A minibinder for an actinomycete biosynthesis protein, one mutation at a time

The target is a protein from Actinomycetota annotated as a mitomycin antibiotics/polyketide fumonisin biosynthesis protein, and the sequence used here may be a single domain of it. The site is an exposed strand with neighbouring loops and the end of a helix. All structures and binding effects described here are computed predictions, and nothing has been measured.

Target sequence: MTDSVGLTEQERYLFDLHGYVVRRGVLSVNEVQALNVAVDLLALPEPAAPIMSQRFSRHLSSARCFRDLIDHRAVLDVMIELCGEYVRLDHAYGIAMNPGQSGLGLHGGGTPHDPAQYYEVRAGRMYNGLVSAQWALVDHRPGDGGFGCIPGSHRASFPLPSPVPLDWVTEVTLTAGDVVIFTEALTHCTLAWRGSGPRRTLLYKYAPGHLAWGKNYVEDLSELAASGALTPRQRVLMDPPSVSPRQSLLAYRD

Starting binder, 63 residues: MKKYLVTVFAKNKNGFELELEYYVEVDISKEEVKKQAKEAFAPHLEDATKARVEVEEYDDDDE

The two are predicted to dock like this:
Amino acid sequence: MTDSVGLTEQERYLFDLHGYVVRRGVLSVNEVQALNVAVDLLALPEPAAPIMSQRFSRHLSSARCFRDLIDHRAVLDVMIELCGEYVRLDHAYGIAMNPGQSGLGLHGGGTPHDPAQYYEVRAGRMYNGLVSAQWALVDHRPGDGGFGCIPGSHRASFPLPSPVPLDWVTEVTLTAGDVVIFTEALTHCTLAWRGSGPRRTLLYKYAPGHLAWGKNYVEDLSELAASGALTPRQRVLMDPPSVSPRQSLLAYRD
Amino acid sequence: MKKYLVTVFAKNKNGFELELEYYVEVDISKEEVKKQAKEAFAPHLEDATKARVEVEEYDDDDE
């Protein structure tokens, strides 16, 4: 194949080294604006203490711009490399936080152990359980909080000590329209939000075709399929988990 | 303190069926957490009487 659809050589090295990569400026200003308008139209309640972080889901039916992210080329090609040609979307949700909310503590990898959150390299190929794409809809500047992780921890074999020193955690800064892609084997968290305004992110979590992480997180595909809102590629990504038979995403390239 | 995952299934005021999830760490019962969630989200829902709220106690041993 003459076109690379996955990680660049540099990105592959850094993903293996750190457990994540950031792709900058993937969404245009207009696309970010459309996504933020679509979130506004969900009319979400304002998150407030004692809420640590607020998630929303089942939003894919509400706007095409949310569905466009299911198979965005800059993410899909990476997920095919990380999860294989039979990759599926396991679930998707957004996060909404206001300044002062505390976030979520470290999780993933070995804290707590989750057999669907693995990272392995065999014969020059990466094998993953859940892999996440997190789209920033607002700027996450240094000191604002948001996505944090312990780089390299996706390969850590021993339990995370308690307490974890704060200087082990890297704050991942983002500009609106960036995407961070990380293996769920990476120990990660939502740091307390101290931005100047609301934090908004959209997460799409992918798995190998045979793996299901969450039963209750899967959006009801039948309603979307009946609406005619999904492209054929999006429909294949949303197929239930199976080993065989299964349709390859390589057959649905544009 | 107890850790709860609260899930609210409801139709919002713009007619979209949504699932809202959040984590709280509080020193009250599961029943009281459920009551507080219904009260907090009611103003944002098309019909608060039709909202479904699920509360799961979460601890570090789960998974």
């Amino acid at each position: 194949m003459t076109d690379s659809v996955g990680l660049t050589e540099q990105e592959r090295y850094l993903f293996d080294l750190h457990g994540y990569v950031v792709r900058r400026g993937v969404l245009s200003v207009n696309e970010v604006q459309a996504l933020n308008v679509a979130v506004d139209l969900l009319a979400l309640p304002e998150p407030a203490a004692p809420i640590m972080s607020q998630r929303f889901s089942r939003h894919l039916s509400s706007a095409r711009c949310f569905r466009d992210l299911i198979d965005h080329r800059a993410v899909l090609d990476v997920m095919i490399e990380l999860c294989g040609e039979y990759v599926r979307l396991d679930h998707a949700y957004g996060i909404a936080m206001n300044p002062g909310q505390s976030g979520l503590g470290l999780h993933g990898g070995g804290t707590p152990h989750d057999p669907a959150q693995y990272y392995e390299v065999r014969a020059g190929r990466m094998y993953n359980g859940l892999v996440s794409a997190q789209w920033a809809l607002v700027d996450h500047r240094p000191g604002d909080g948001g996505f944090g992780c312990i780089p390299g921890s996706h390969r850590a074999s021993f339990p995370l000590p308690s307490p974890v020193p704060l200087d082990w955690v890297t704050e991942v800064t983002l500009t609106a329209g960036d995407v961070v892609i990380f293996t769920e084997a990476l120990t990660h968290c939502t740091l307390a939000w101290r931005g100047s305004g609301p934090r908004r992110t959209l997460l799409y979590k992918y798995a190998p075709g045979h793996l299901a992480w969450g039963k209750n997180y899967v959006e009801d595909l039948s309603e979307l399929a009946a609406s005619g809102a999904l492209t054929p590629r999006q429909r294949v990504l949303m197929d239930p988990p199976s080993v065989s038979p299964r349709q390859s995403l390589l057959a649905y390239r544009d | 303190m107890k850790k709860y995952l609260v899930t609210v299934f409801a139709k919002n005021k713009n007619g979209f069926e949504l699932e809202l999830e959040y984590y709280v760490e509080v020193d009250i019962s599961k029943e009281e957490v459920k009551k507080q969630a219904k009260e907090a989200f009611a103003p944002h829902l098309e019909d608060a009487t039709k909202a479904r709220v699920e509360v799961e106690e979460y601890d570090d041993d789960d998974e």

The binder lays its second strand alongside the target, with backbone hydrogen bonds from its Glu19, Glu21 and Tyr23 to the target's Ser57, Arg55 and Met52. At one end, binder Asn12 and Asn14 hold the backbone of target Leu42 and Leu41. To the side, Phe41 and His44 of the binder's helix rest on target Pro45. Each trial is compared with the reference, the best design so far, beginning with this one.

Trial 1 is E63T, at the binder's C-terminus, where the glutamate has no lasting contact with the target. Predicted binding is essentially unchanged. Thr63 lies against target His107, but a contact from a presumably mobile tail seems to be worth little.

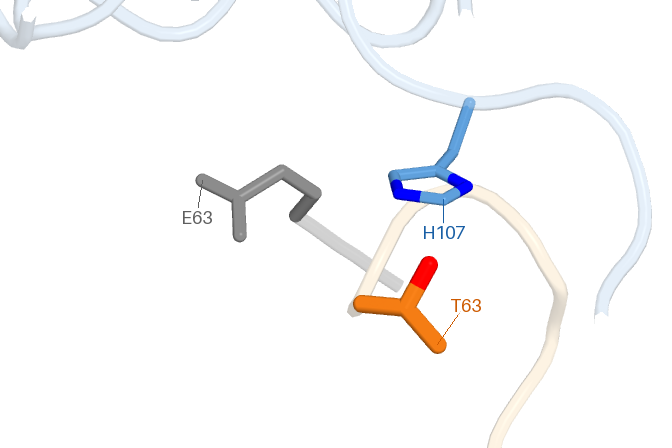
E63T near target His107, with the old binder laid onto the new pose, the old side chain in gray, the new one in orange and the target in blue. Dashes in these pictures mark polar contacts in a single prediction; only those that persist from model to model count as bonds in the text.

Trial 2 makes E21T in the binder's second strand, where Glu21 pairs with the backbone of target Arg55. The variant ranks about level with the reference. Threonine keeps that pairing, and binder Glu63 picks up a contact with target His107. A main-chain bond does not need a particular side chain, which probably explains the tolerance.

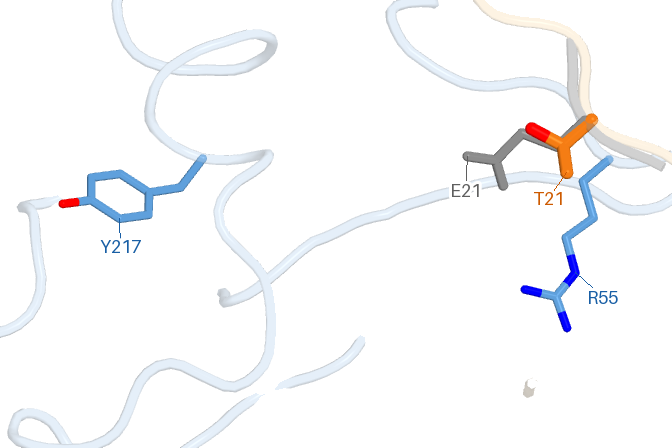
E21T with target Arg55 and Tyr217.

Trial 3, E25Y, replaces a glutamate farther along the strand that only grazes target Met52. There is no appreciable change in predicted binding. The tyrosine just brushes target Pro50, so its ring apparently finds little surface to cover. The starting design remains the reference.

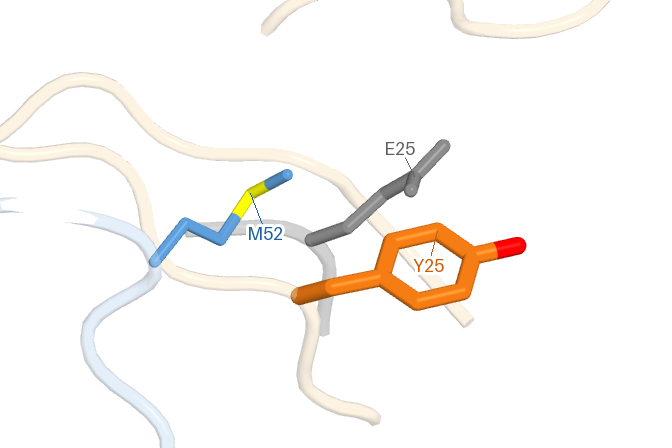
E25Y with target Met52.

Trial 4 is Y23R. Binder Tyr23 pairs with the backbone of target Met52 and leans on both Met52 and Leu104. The variant is predicted to bind better and becomes the reference. Arg23 keeps the backbone bond and the Leu104 contact, although it brings a positive charge close to target Arg55. Meanwhile the binder's tail engages: Asp61 touches target Leu104 and hydrogen bonds to the backbone of Gly105, and Glu63 hydrogen bonds to target His91. These additions may contribute, since the arginine's own contacts do not explain the gain.

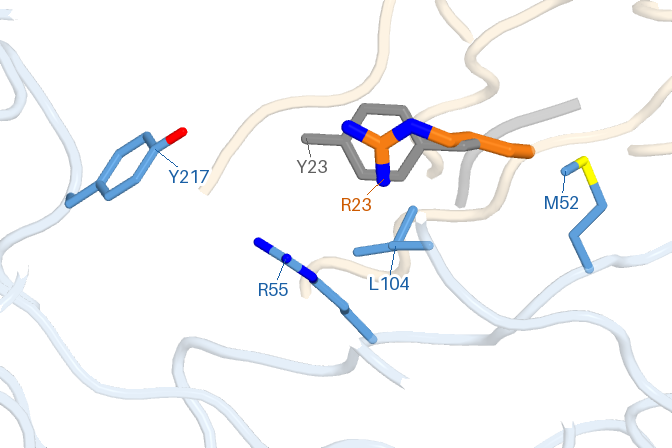
Y23R with target Met52, Arg55, Leu104 and Tyr217.

Trial 5, E21D, shortens the binder residue whose backbone pairs with target Arg55. Predicted binding stays about the same, and the mutation is not kept. Asp21 retains the pairing, lies against Arg55 and forms a salt bridge with it, while the tail loses its contacts with target Leu104 and His91. The changes may cancel, or each may simply be worth little.

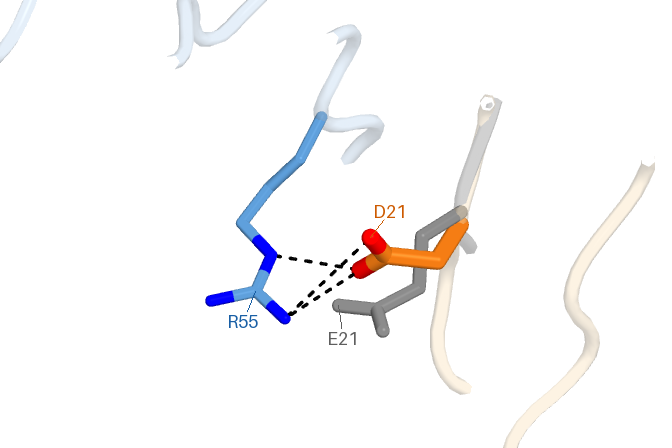
E21D with target Arg55.

Trial 6 is R23K, replacing the arginine that bonds to the backbone of target Met52, touches Leu104 and sits near Arg55. The two designs rank about equally, so Arg23 stays. Lysine preserves the Met52 and Leu104 contacts without the close approach to Arg55. Either long, positive side chain seems to serve, and the like-charge pairing appears to cost little.

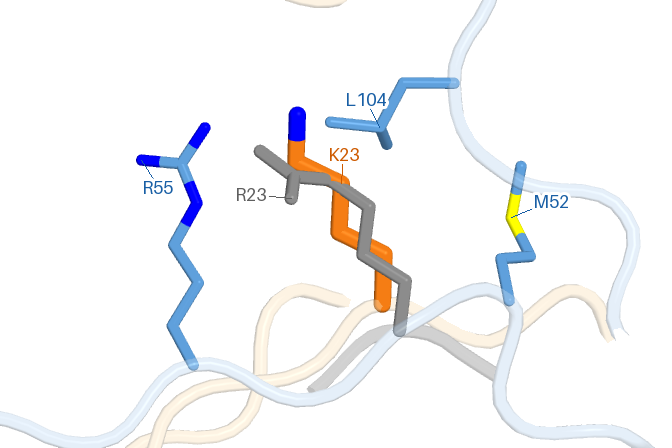
R23K with target Met52, Arg55 and Leu104.

Trial 7 makes L20V in the middle of the binder's pairing strand, where leucine reaches target Pro45 and Phe56. Predicted binding is stronger, and the reference now carries Y23R+L20V. Val20 sits against target Gln54 instead. Binder Arg23 is no longer close to target Arg55, and binder Val24 and Val26 let go of target Pro50. Valine's branched side chain favors a strand conformation, and its smaller size may let the paired strands settle together more comfortably.

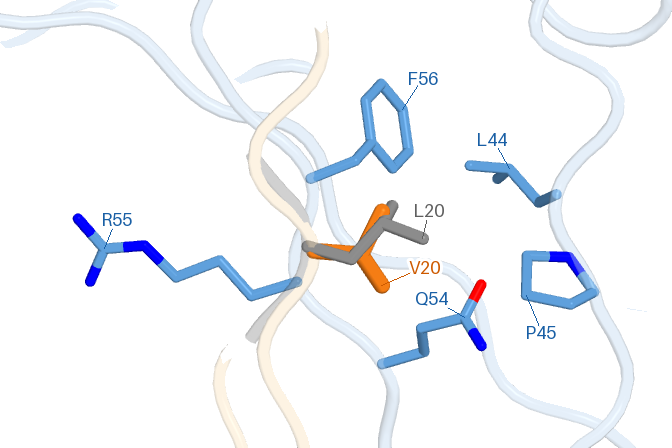
L20V with target Leu44, Pro45, Gln54, Arg55 and Phe56.

Trial 8, V20Q, puts a longer, polar side chain where valine touches target Gln54. It ranks lower, and valine stays. Gln20 hydrogen bonds to Gln54 and contacts target Phe56, but the new bond probably fails to repay the cost of stripping water from the amide and fixing a flexible side chain in place.

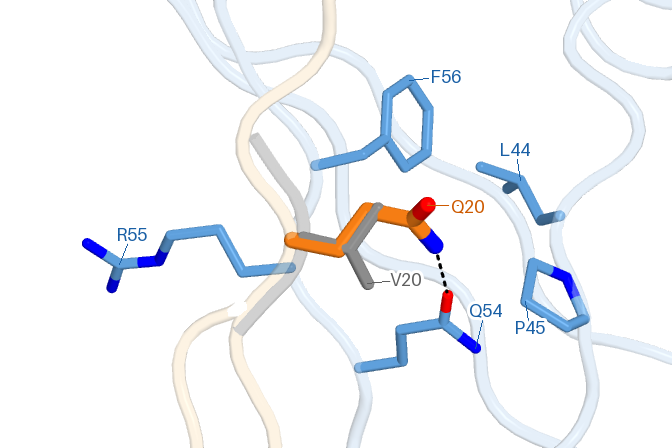
V20Q with target Leu44, Pro45, Gln54, Arg55 and Phe56.

Trial 9 is F41L, in the binder's helix, where the phenylalanine rests on target Pro45. The variant is predicted to bind worse and is set aside. Leucine still touches Pro45, binder Val24 and Val26 regain target Pro50, and binder Arg23 again approaches target Arg55. Aromatic faces associate well with proline rings, so leucine likely makes a poorer version of the same contact.

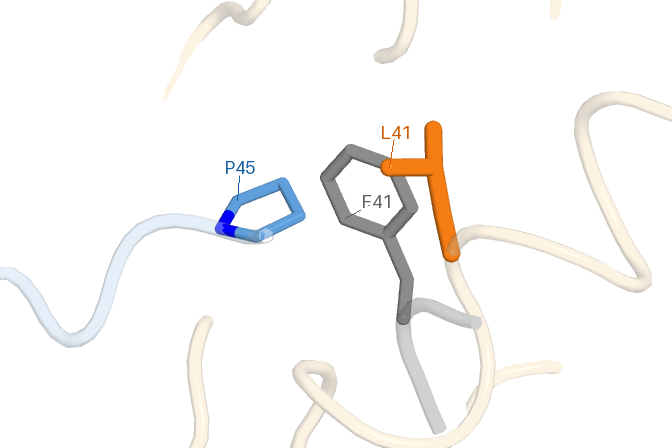
F41L with target Pro45.

Trial 10, V20D, replaces the valine against target Gln54 with a short acid. Predicted binding is weaker, leaving the reference as it was. Asp20 both touches and hydrogen bonds to Gln54. Binder Glu63 gains hydrogen bonds to target His107 and Trp213, and binder Arg23 moves near target Arg55. Aspartate is costly to bury and forms strands poorly. Taken with leucine and glutamine, this suggests that the position suits something both compact and nonpolar.

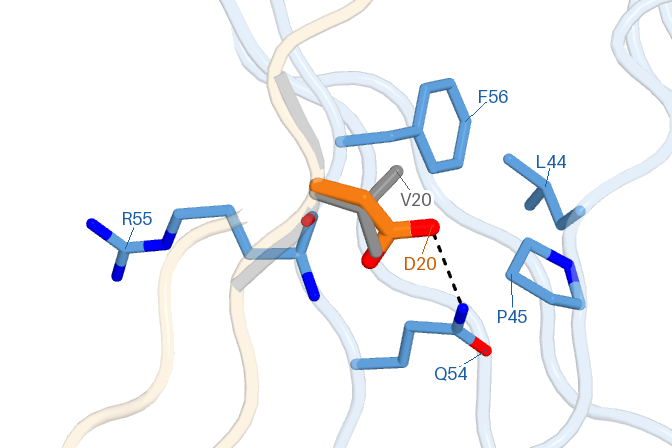
V20D with target Leu44, Pro45, Gln54, Arg55 and Phe56.

Trial 11 is V24W, at a binder strand position that lies against target Ile51. This design ranks far lower and is dropped. Tryptophan still contacts Ile51, binder Tyr22 gains packing and a hydrogen bond with target Gln54, and binder Arg23 comes close to target Arg55. These contacts do not account for so large a loss. One possibility is that the bulky ring strains the binder's fold or its seating on the target loop.

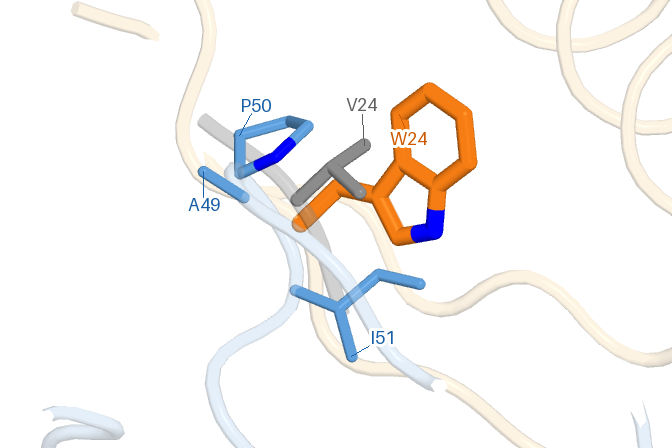
V24W with target Ala49, Pro50 and Ile51.

Trial 12 makes A40I in the binder's helix, where alanine scarcely reaches target Pro45 and Pro47. The variant is predicted to bind better, and A40I joins the reference. Ile40 contacts target Pro45, Pro50 and Ile51, and binder Val24 recovers Pro50, though binder Arg23 loses its backbone bond to target Met52. The larger hydrophobic side chain probably fills space against this proline-rich loop that alanine leaves empty.

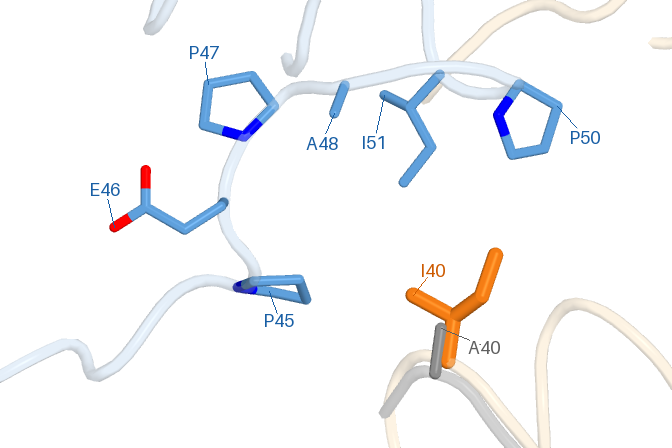
A40I with target Pro45, Glu46, Pro47, Ala48, Pro50 and Ile51.

Trial 13, F16L, changes the start of the binder's second strand, where the ring lies on target Ser62. Predicted binding weakens, so Phe16 is retained. Leucine also touches Ser62, and the contacts alone do not separate the two. The broader, flatter ring may cover this surface better.

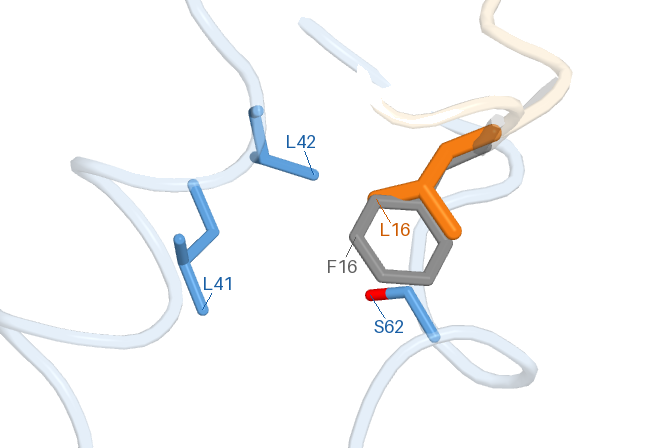
F16L with target Leu41, Leu42 and Ser62.

Trial 14 is N14A, in the binder loop between the first and second strands, where asparagine hydrogen bonds to the backbone of target Leu41. It ranks below the reference and is not kept. Alanine makes only glancing contact with Leu41, and binder Asn12 loses its own bond to that backbone too. The amide likely does double duty, gripping the end of the target helix and positioning the loop for its neighbour.

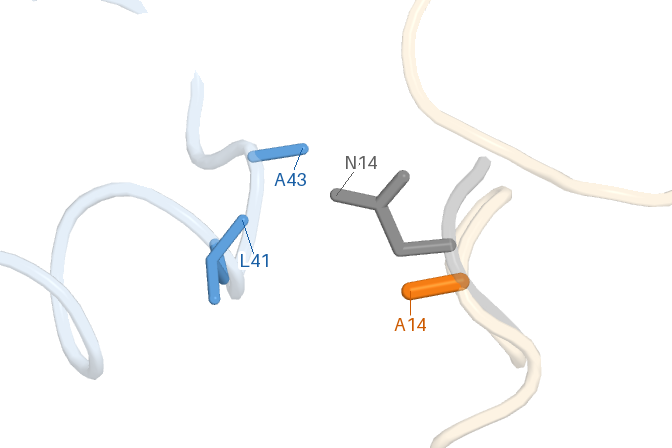
N14A with target Leu41 and Ala43.

Trial 15, F9Y, adds a hydroxyl to a residue in the binder's first strand that has no consistent target contact. Predicted binding is much the same, and the reference stands. Tyr9 just reaches target Arg58, and binder Phe16 gains a contact with target Leu41. The position seems too peripheral for so small a change to matter.

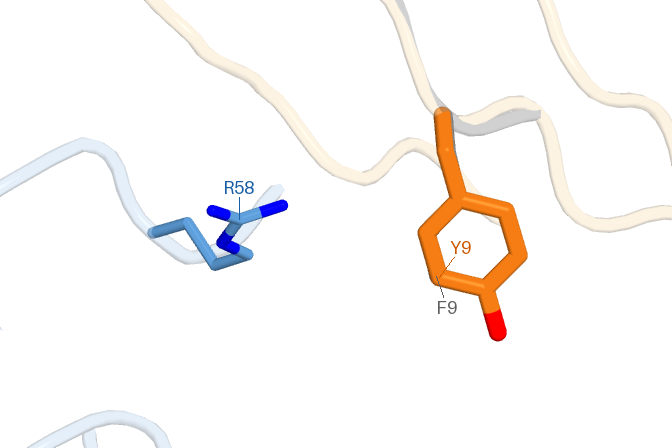
F9Y with target Arg58.

Trial 16 is Q36Y, in the binder's helix, where glutamine lightly touches target Pro50. The variant is predicted to bind worse, and Gln36 stays. Tyrosine finds no stable partner on the target, while binder Ile40 loses its packing against target Pro50 and binder Glu21 its packing against target Arg55. The ring may act indirectly, shifting how the binder sits.

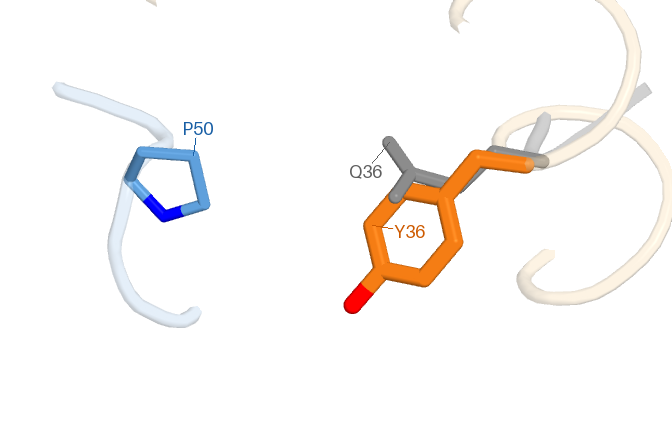
Q36Y with target Pro50.

The best design overall is that of trial 12, L20V+Y23R+A40I. It ranks far higher than the start, and its interface is predicted with confidence.

Final binder: MKKYLVTVFAKNKNGFELEVEYRVEVDISKEEVKKQAKEIFAPHLEDATKARVEVEEYDDDDE

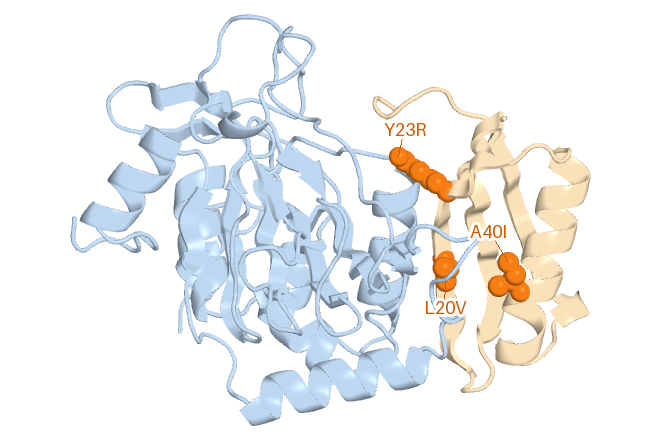
The whole final complex, with the target in pale blue, the binder in pale orange and the side chains of L20V+Y23R+A40I as orange spheres.

For this target, the predictions favor a binder strand that pairs with the backbone of target Arg55 and Ser57, here through binder positions 21 and 19. Position 21 accepts glutamate, aspartate or threonine. Position 20, facing target Gln54, does best with compact, nonpolar valine, ahead of leucine, glutamine and aspartate. At position 23, arginine ranks above tyrosine and lysine does about as well, although Arg23 is not among the final design's steady contacts.

Beside the strand, the predictions favor hydrophobic cover for target Pro45, Pro50 and Ile51, supplied by the binder's Ile40 and aromatic Phe41 along with Tyr22, Val24 and His44. At the other end, they favor keeping binder Phe16 on target Ser62, and the amides of binder Asn12 and Asn14 on the backbone of target Leu41 and Leu42. The changes to avoid in the binder are polar side chains at 20, large rings at 24 and 36, leucine in place of Phe16 or Phe41, and removal of the Asn14 amide. An extra hydrogen bond, salt bridge or peripheral contact is not in itself a sign of stronger predicted binding.